Biochemist: What is the starting design, and how does it sit?

Structural biologist: It is an antibody Fv against the chaperone-modulator protein CbpM, from Pseudomonadota. Nothing here is measured: structures are predicted, and each effect is judged from the modelled interface.

Target: MIVLDEEEITLADLTRTCRVRTEWVMELVDEGVIEPRSHAGPQWRFSATSIVRIQKAQRLQSDLGVNVPGIALALQLLDRIDNLESRLRAASVRPELHDHDDD

Starting Fv: VH: EVQLQQSGAELVKPGASVKLSCTASGFTSTLYFIHWVKQRPEQGLEWIGRILPNAGLTKYDPKFQGKATITADTSSNAAYLQLSSLTSEDTAVYFCARYEGNKAYWGQGTLVTVSS VL: DIVLTQSPASLAVSLGQRATISCRASESLYDSGYNYLHWYQQKPGQPPKLLIYRASNLQSGIPTRFSGSGSRTDFTLTINPVEADDVATYYCQQSYNEIYAFGGGTKLEIK

Predicted structure:
Amino acid sequence: MIVLDEEEITLADLTRTCRVRTEWVMELVDEGVIEPRSHAGPQWRFSATSIVRIQKAQRLQSDLGVNVPGIALALQLLDRIDNLESRLRAASVRPELHDHDDD
Amino acid sequence: EVQLQQSGAELVKPGASVKLSCTASGFTSTLYFIHWVKQRPEQGLEWIGRILPNAGLTKYDPKFQGKATITADTSSNAAYLQLSSLTSEDTAVYFCARYEGNKAYWGQGTLVTVSS
Amino acid sequence: DIVLTQSPASLAVSLGQRATISCRASESLYDSGYNYLHWYQQKPGQPPKLLIYRASNLQSGIPTRFSGSGSRTDFTLTINPVEADDVATYYCQQSYNEIYAFGGGTKLEIK
């Protein structure tokens, strides 16, 4: 039974689900785009949320032709933007809206 | 309201098949697994398998290979468990479960009774 | 396949006393600082309820008289003090690999 944060998917299932080559996924790992769970097994395992991240990487590559280092930079910048927007929403108290909704 | 709602009890004959449903509502995640768990009367919990509905990706405990088939319909937020070639050993309550955040959510269970 | 062996199969404890339930795994459940072993409580007619995740972390809303300990292959659920509401069956469950498994369960009764 699932208990916690992230469900696990194997490298084989990840590559099959996302329709990508194993070599390309390993490049994404090398560049820190996705991180495998640290583990003892011979087979890499990932959070299932890695599917979304790989799909974003695929769109960047197919639409814009960026290489994997470029994908890594782009995703880091997008992550930073998401984080800053999140902080801005929380700090700005859109405020009246949040207070009224949550009261 | 976060809920997993399971289909009603089934009374079926040996050798038949049955298909159970589990419908999710109130969840916010777009990627998730639905798990199926068996519990025979007065017995422990047995994990059957899971599905990632978006991709149709399944995993099964080897004990249930050939017995259980897990499918999903993303348009209706439903997952299904089909049990084939029913025997008295298949008489059990079947639960579906889903993870979101740090919590596990369970359906209410569906009783399947296999009786001649 | 990872096999989880619980002991004892049933346990009778007086109110206010300590109950100790053991779960042993056929291989280590430890990876990267965490043990992927969880404890559930199930009362008749209800689905299981999560008590402890990753061996020792108390789930939100669960009384502090429940605790978990152990590492790698040997794990313990402790209920201290036992209260009437604790009459239930307790299961350990592993999420270390893709094929999950439950222990056989331990039925707790009040004497």
């Amino acid at each position: 039974m699932i208990v916690l944060d992230e469900e696990e998917i194997t490298l084989a299932d990840l590559t099959r689900t996302c329709r990508v080559r194993t070599e390309w996924v390993m490049e994404l790992v090398d560049e820190g785009v996705i991180e495998p769970r640290s583990h003892a097994g011979p087979q890499w395992r990932f959070s299932a949320t890695s599917i979304v991240r790989i799909q974003k990487a695929q769109r960047l590559q197919s639409d814009l032709g960026v290489n994997v280092p470029g994908i890594a930079l782009a995703l880091q910048l997008l992550d930073r933007i998401d984080n800053l927007e999140s902080r801005l929403r929380a700090a700005s108290v859109r405020p009246e809206l949040h207070d009224h909704d949550d009261d | 309201e976060v809920q997993l709602q399971q289909s009603g009890a089934e009374l079926v004959k040996p050798g038949a098949s049955v298909k159970l449903s589990c419908t999710a509502s109130g969840f916010t995640s777009t990627l998730y697994f639905i798990h199926w768990v068996k519990q025979r009367p007065e017995q422990g919990l047995e994990w059957i398998g899971r599905i990632l509905p978006n991709a149709g990706l399944t995993k099964y405990d080897p004990k249930f290979q050939g017995k259980a088939t897990i499918t999903a319909d993303t348009s209706s937020n439903a997952a299904y468990l089909q049990l084939s070639s029913l025997t008295s050993e298949d008489t059990a309550v079947y639960f579906c479960a889903r993870y979101e955040g740090n919590k596990a959510y369970w359906g209410q269970g569906t009783l399947v009774t296999v009786s001649s | 396949d990872i096999v989880l062996t619980q002991s004892p199969a049933s346990l009778a404890v007086s109110l206010g006393q300590r109950a100790t339930i053991s779960c042993r795994a056929s291989e280590s459940l430890y990876d990267s600082g965490y043990n992927y072993l969880h404890w559930y409580q199930q009362k008749p007619g209800q689905p299981p309820k999560l008590l402890i995740y990753r061996a020792s972390n108390l789930q939100s809303g669960i009384p502090t008289r429940f605790s978990g300990s152990g590492s790698r292959t040997d794990f313990t659920l402790t209920i201290n003090p036992v209260e009437a509401d604790d009459v239930a069956t307790y299961y350990c469950q592993q999420s270390y690999n893709e094929i999950y498994a439950f222990g056989g369960g331990t039925k707790l009764e009040i004497k």

Numbering is sequential along each chain, and residues without a VH or VL label are the target's. Glu7, in an acidic loop, pairs with VH Arg50, hydrogen-bonds to VH His35 and lies against VH Phe33 and VH Tyr99. VH Lys59 pairs with Asp13, and VL Arg54 with Asp5. VH Leu31 rests on Ile51, and VH Leu57 on Ile9 and Asp13.

Biochemist: What does VH Y99F with VL D31P+Y36L+H38G do?

Structural biologist: It underperforms in silico. VH Tyr99 loses its hydroxyl, while the VL replacements alter residues with little or no target contact. The variant cannot be placed reliably, so the cause is unclear.

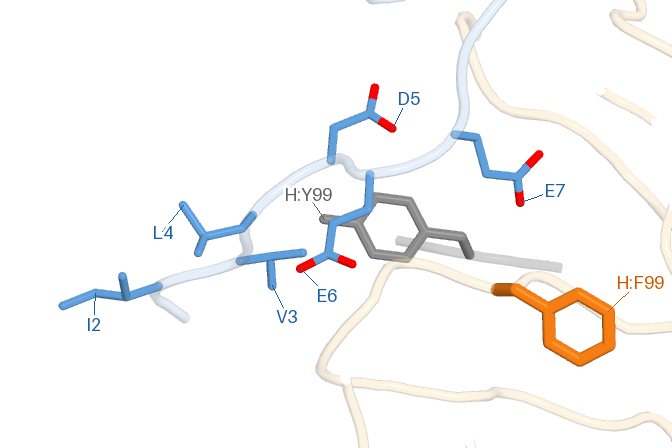
VH Y99F near target residues Ile2 to Glu7, with the old side chain gray, the new one orange and the target blue. Here and below, any dashes link polar atoms that lie close in one sampled model; only those that persist from model to model count as bonds in the text.

Biochemist: And VH L52D with VL Y53L+Q93N?

Structural biologist: The modelled interaction gets weaker, and the binding mode becomes uncertain. Only VH Leu52 had any contact, grazing Ile51. A carboxylate may be unwelcome by that hydrophobic side chain, though either VL replacement could matter.

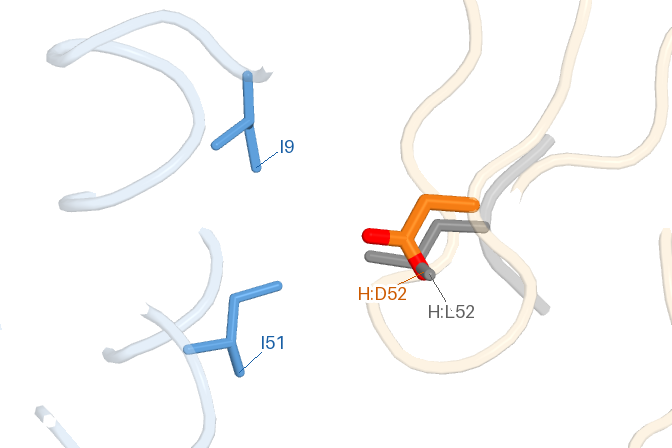
VH L52D, laid onto the earlier pose, with target Ile9 and Ile51.

Biochemist: How about VH Y99I with VL Y96D+Y100M?

Structural biologist: That is expected to reduce affinity sharply. Three aromatic rings go, including the one against Glu7, and no dependable pose remains to separate their effects.

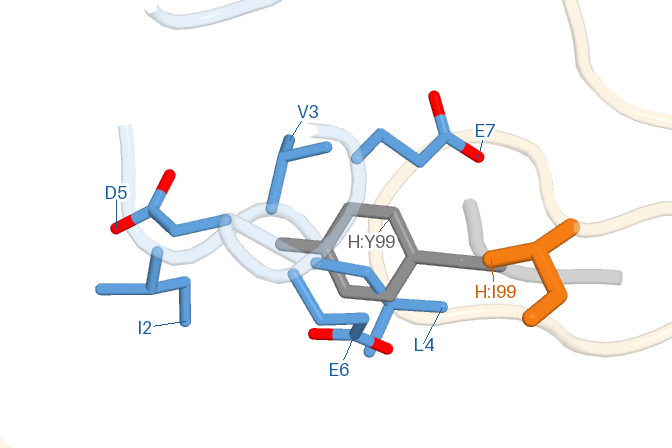
VH Y99I with target residues Ile2 to Glu7.

Biochemist: What about VH L31N+R50T+L52V+A104E?

Structural biologist: It underperforms badly in silico, with no trustworthy placement. Threonine cannot reproduce VH Arg50's salt bridge to Glu7, and asparagine puts a polar group where VH Leu31 met Ile51. Both are plausible costs, but neither is isolated.

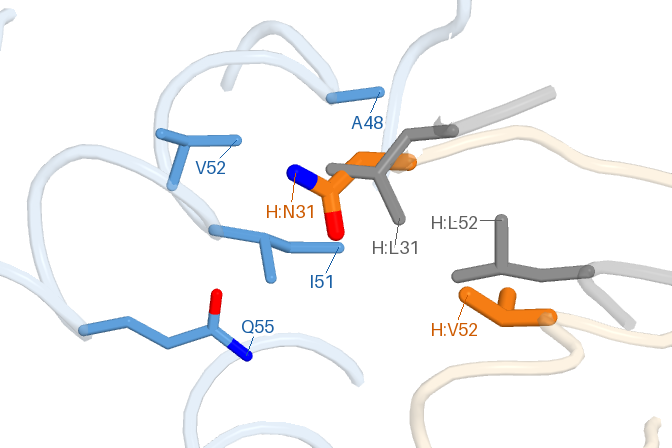
VH L31N+L52V with target Ala48, Ile51, Val52 and Gln55.

Biochemist: VH N54F alone?

Structural biologist: This is expected to enhance affinity, and becomes the incumbent. The asparagine in CDR-H2 made no lasting contact, whereas phenylalanine lies against Ile51, Val52 and Gln55. Covering that largely hydrophobic helical surface probably outweighs losing VH Tyr99's contact with Glu7.

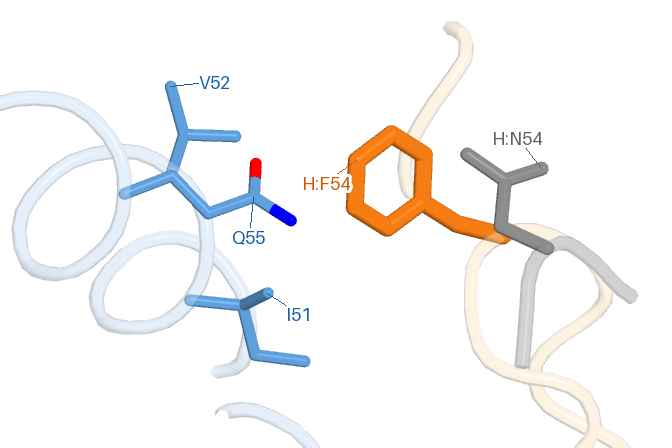
VH N54F with target Ile51, Val52 and Gln55.

Biochemist: What follows from VH G101L with VL Y36R+N97D+E98T?

Structural biologist: The modelled interaction gets stronger, so all four carry forward. VL Arg36 gains a salt bridge to Glu8, though it sits near the like-charged Arg37. VL Asp97 turns a glancing contact with Arg45 into a salt bridge. VL Thr98 gives up Thr10 for Arg45 and removes a negative charge near Asp13. VH Leu101 only brushes the N-terminus. Better charge matching is the likely reason, with the credit shared.

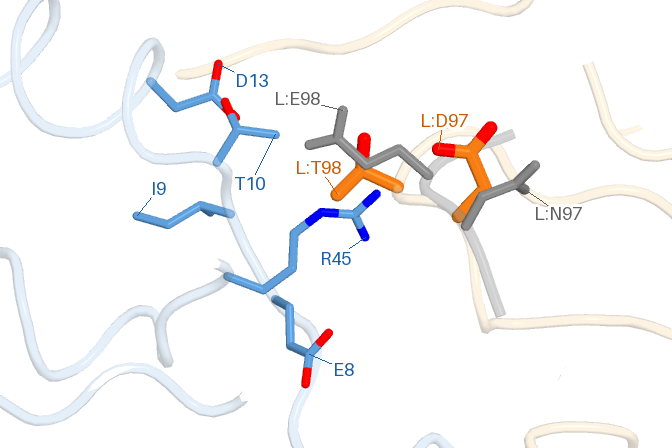
VL E98T+N97D with target Glu8, Thr10, Asp13 and Arg45.

Biochemist: And VH Y99I with VL Q93D+Y100F?

Structural biologist: Here the modelled interaction gets much weaker. VH Ile99 loses the tyrosine's contact with Leu4, and VL Phe100 lacks the hydroxyl that bonded to Glu7. VL Asp93 makes no steady contact. The VH Lys59 bridge to Asp13 and two contacts with Arg45 also go, and a new bridge from VL Arg36 to Glu6 evidently cannot compensate.

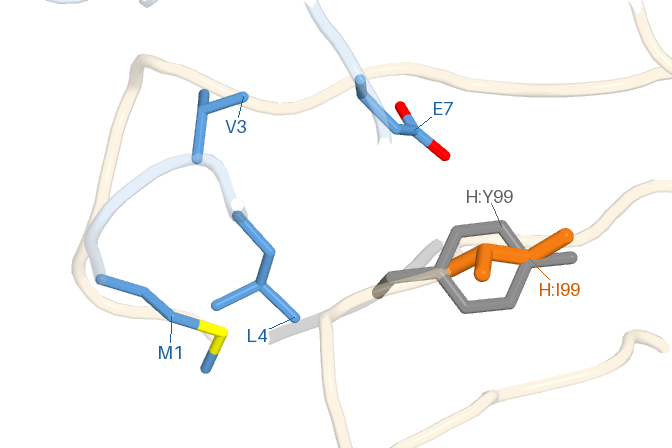
VH Y99I with target Met1, Val3, Leu4 and Glu7.

Biochemist: What does VH F33H do?

Structural biologist: It falls far below the incumbent in silico. The phenylalanine in CDR-H1 spans Glu7, Ile9 and Ala48, while histidine keeps only Glu7, and VL Tyr100's hydrogen bond to Glu7 disappears. A smaller, more polar ring seems a poor partner for Ile9 and Ala48.

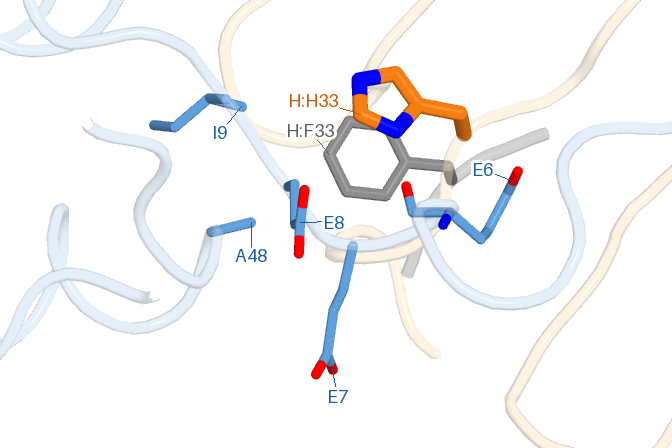
VH F33H with target Glu7, Ile9 and Ala48.

Biochemist: How does VH L31V with VL R54N+D97Q fare?

Structural biologist: It is expected to reduce affinity greatly. The shorter VH Val31 keeps Ala48 and Thr49 but misses Val52. Neutral VL Gln97 touches Arg45 without a salt bridge, and VL Asn54 loses a faint contact with Ile2. The pose shifts: VL Asp31 picks up Arg45, but two other Arg45 contacts and the Glu8 bridge are lost.

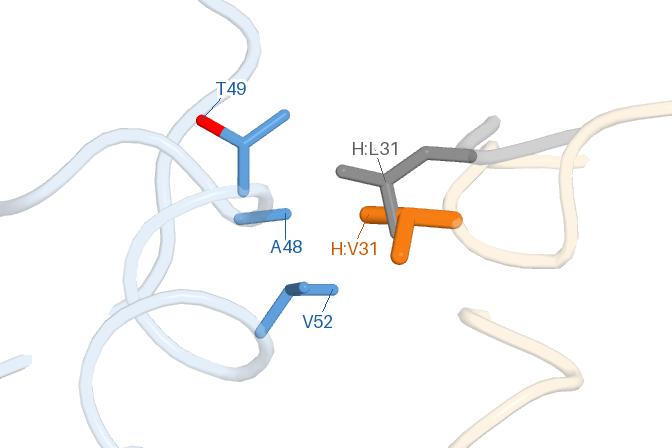
VH L31V with target Ala48, Thr49 and Val52.

Biochemist: What about VH A55V+N102D with VL R36K?

Structural biologist: It outperforms the incumbent in silico and takes its place. VH Val55 settles against Thr17 and Ile51, which alanine only skimmed. VL Lys36 keeps the Glu8 bridge without the like charge near Arg37. VH Asp102 has no steady contact, and VH Phe54 lets go of Gln55. Closer packing and less repulsion may both help.

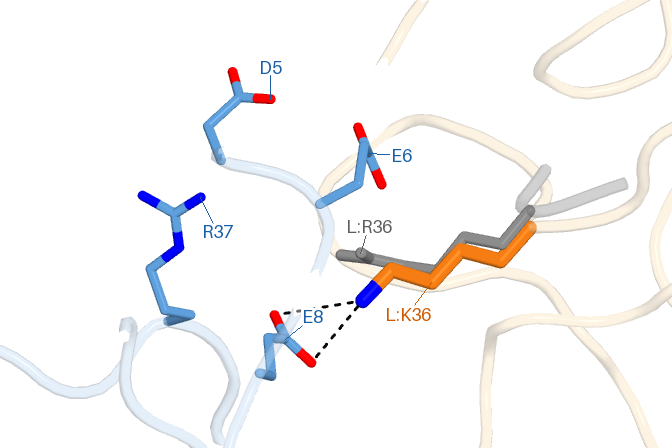
VL R36K with target Glu6, Glu8 and Arg37.

Biochemist: And VH F33N?

Structural biologist: The modelled interaction weakens drastically, and the Fv has no convincing placement. Asparagine removes the ring covering Glu7 and Ile9. As with histidine, the inference is that this site needs a large nonpolar face.

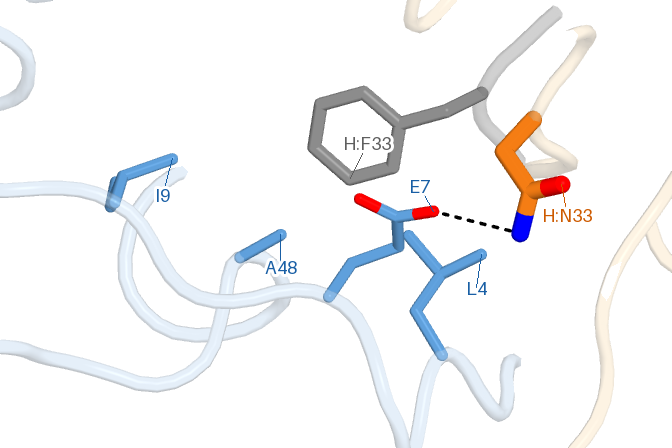
VH F33N with target Glu7, Ile9 and Ala48.

Biochemist: What happens with VH L57W and VL D31S+S32L+R54N?

Structural biologist: They underperform heavily in silico, leaving the pose unresolved. Tryptophan may crowd the spot where VH Leu57 meets Ile9 and Asp13, and VL Asn54 gives up the charge now paired with Glu6. Removing VL Asp31's charge near Glu8 does not rescue the combination.

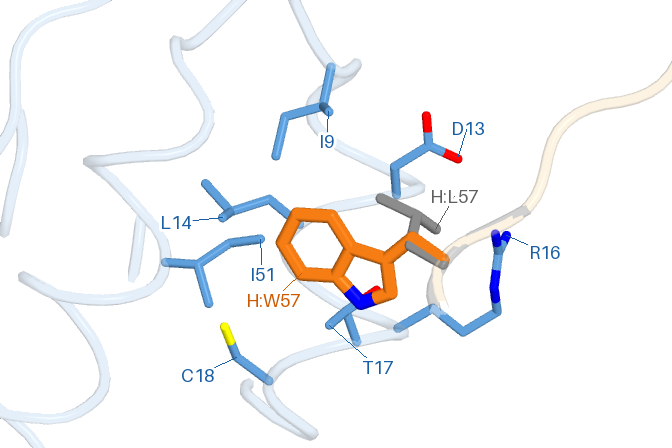
VH L57W, laid onto the earlier pose, with target Ile9, Asp13 and Thr17.

Biochemist: VH R50G by itself?

Structural biologist: It is expected to reduce affinity. Glycine loses both the Glu7 salt bridge and the hydrogen bond to Glu8's backbone. The pose moves, breaking VH Lys59's bridge to Asp13, although VL Ser95 finds Glu6. The arginine apparently helps position the Fv on the acidic loop.

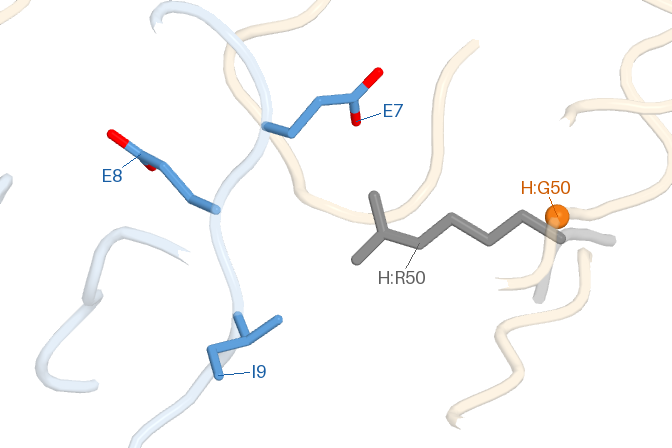
VH R50G with target Glu7, Glu8 and Ile9.

Biochemist: How about VH L31I+L57N with VL S32I+Y34D?

Structural biologist: The modelled interaction is far weaker, with no reliable geometry. VL Tyr34 hydrogen-bonded to Glu6, which aspartate would probably repel. The leucines at VH 31, against Thr49 and Val52, and VH 57, against Ile9, also change, so blame cannot be assigned.

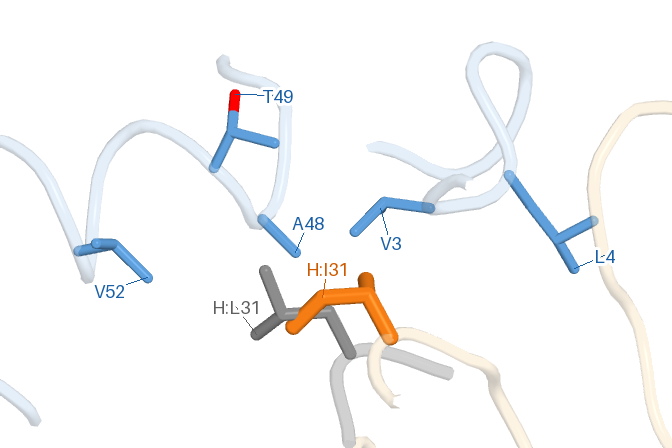
VH L31I, laid onto the earlier pose, with target Ala48, Thr49 and Val52.

Biochemist: And VH F27G+F33Y+F54I with VL Y96F?

Structural biologist: A large drop in affinity is expected, and the docking is uncertain. VH Tyr33 adds a hydroxyl to the ring by Glu7 and Ile9, and VH Ile54 removes the ring against Ile51 and Val52. VH Gly27 might loosen CDR-H1. VL Tyr96 bonded to Arg45 through its backbone, which phenylalanine could also do. None of these is tested alone.

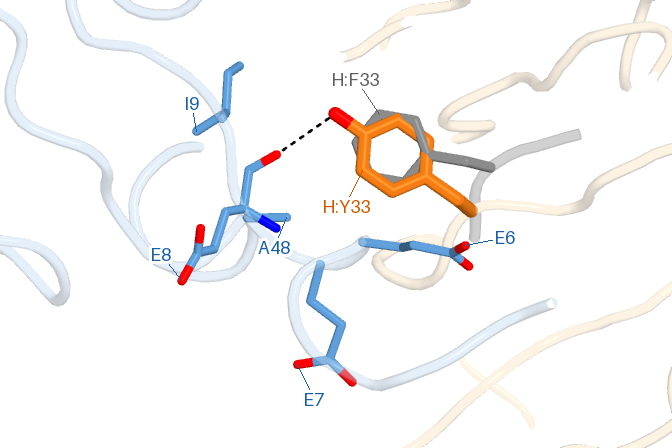
VH F33Y with target Glu7, Ile9 and Ala48.

Biochemist: What does VH F54M+E100K+L101I with VL S32R give?

Structural biologist: It underperforms in silico. VH Met54 still meets Ile51 and Val52, VH Lys100 stays off the target, and VH Ile101 trades Glu6 for Leu4 and Asp5. VL Arg32 even adds a Glu8 salt bridge and a hydrogen bond to Arg37's backbone. These contacts do not explain the decline.

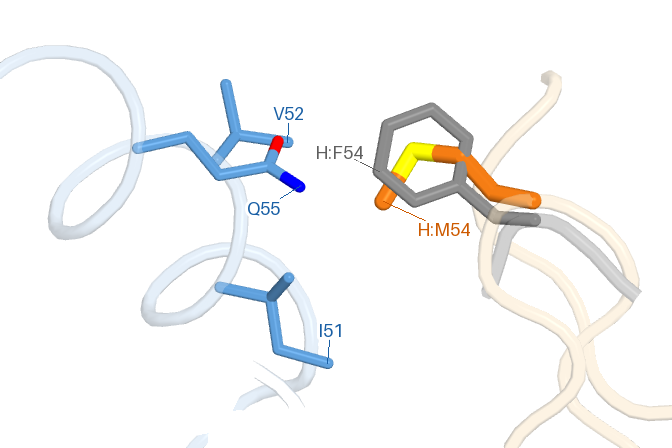
VH F54M with target Ile51, Val52 and Gln55.

Biochemist: Which design is best overall?

Structural biologist: The one carrying VH N54F+A55V+G101L+N102D and VL Y36K+N97D+E98T. It far outperforms the start in silico, though its predicted interface is only moderately confident.

Final Fv: VH: EVQLQQSGAELVKPGASVKLSCTASGFTSTLYFIHWVKQRPEQGLEWIGRILPFVGLTKYDPKFQGKATITADTSSNAAYLQLSSLTSEDTAVYFCARYELDKAYWGQGTLVTVSS VL: DIVLTQSPASLAVSLGQRATISCRASESLYDSGYNKLHWYQQKPGQPPKLLIYRASNLQSGIPTRFSGSGSRTDFTLTINPVEADDVATYYCQQSYDTIYAFGGGTKLEIK

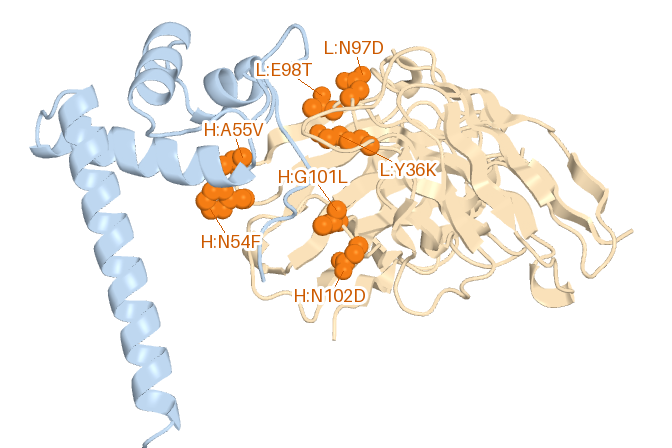
The final complex, with the target pale blue, the Fv pale orange and side chains that differ from the start as orange spheres.

Biochemist: So what does this target want from a binder?

Structural biologist: The predictions favor positive charges and hydrogen-bond donors around the acidic loop: VH Arg50, VH His35 and VL Tyr100 at Glu7, VL Lys36 at Glu8, and VL Tyr34 and VL Arg54 at Glu6. VH Lys59 complements Asp13, while Arg45 suits an acid at VL 97.

They also favor nonpolar cover: VH Phe33 and VH Leu57 over Ile9, and VH Leu31, VH Phe54 and VH Val55 on the helical surface around Ile51 and Val52. Single replacements give the clearest support, at VH 33, 50 and 54; the rest is inferred from contacts and combinations. Avoid smaller polar residues at VH 33, losing the arginine at VH 50, and acids facing the target's own acidic residues.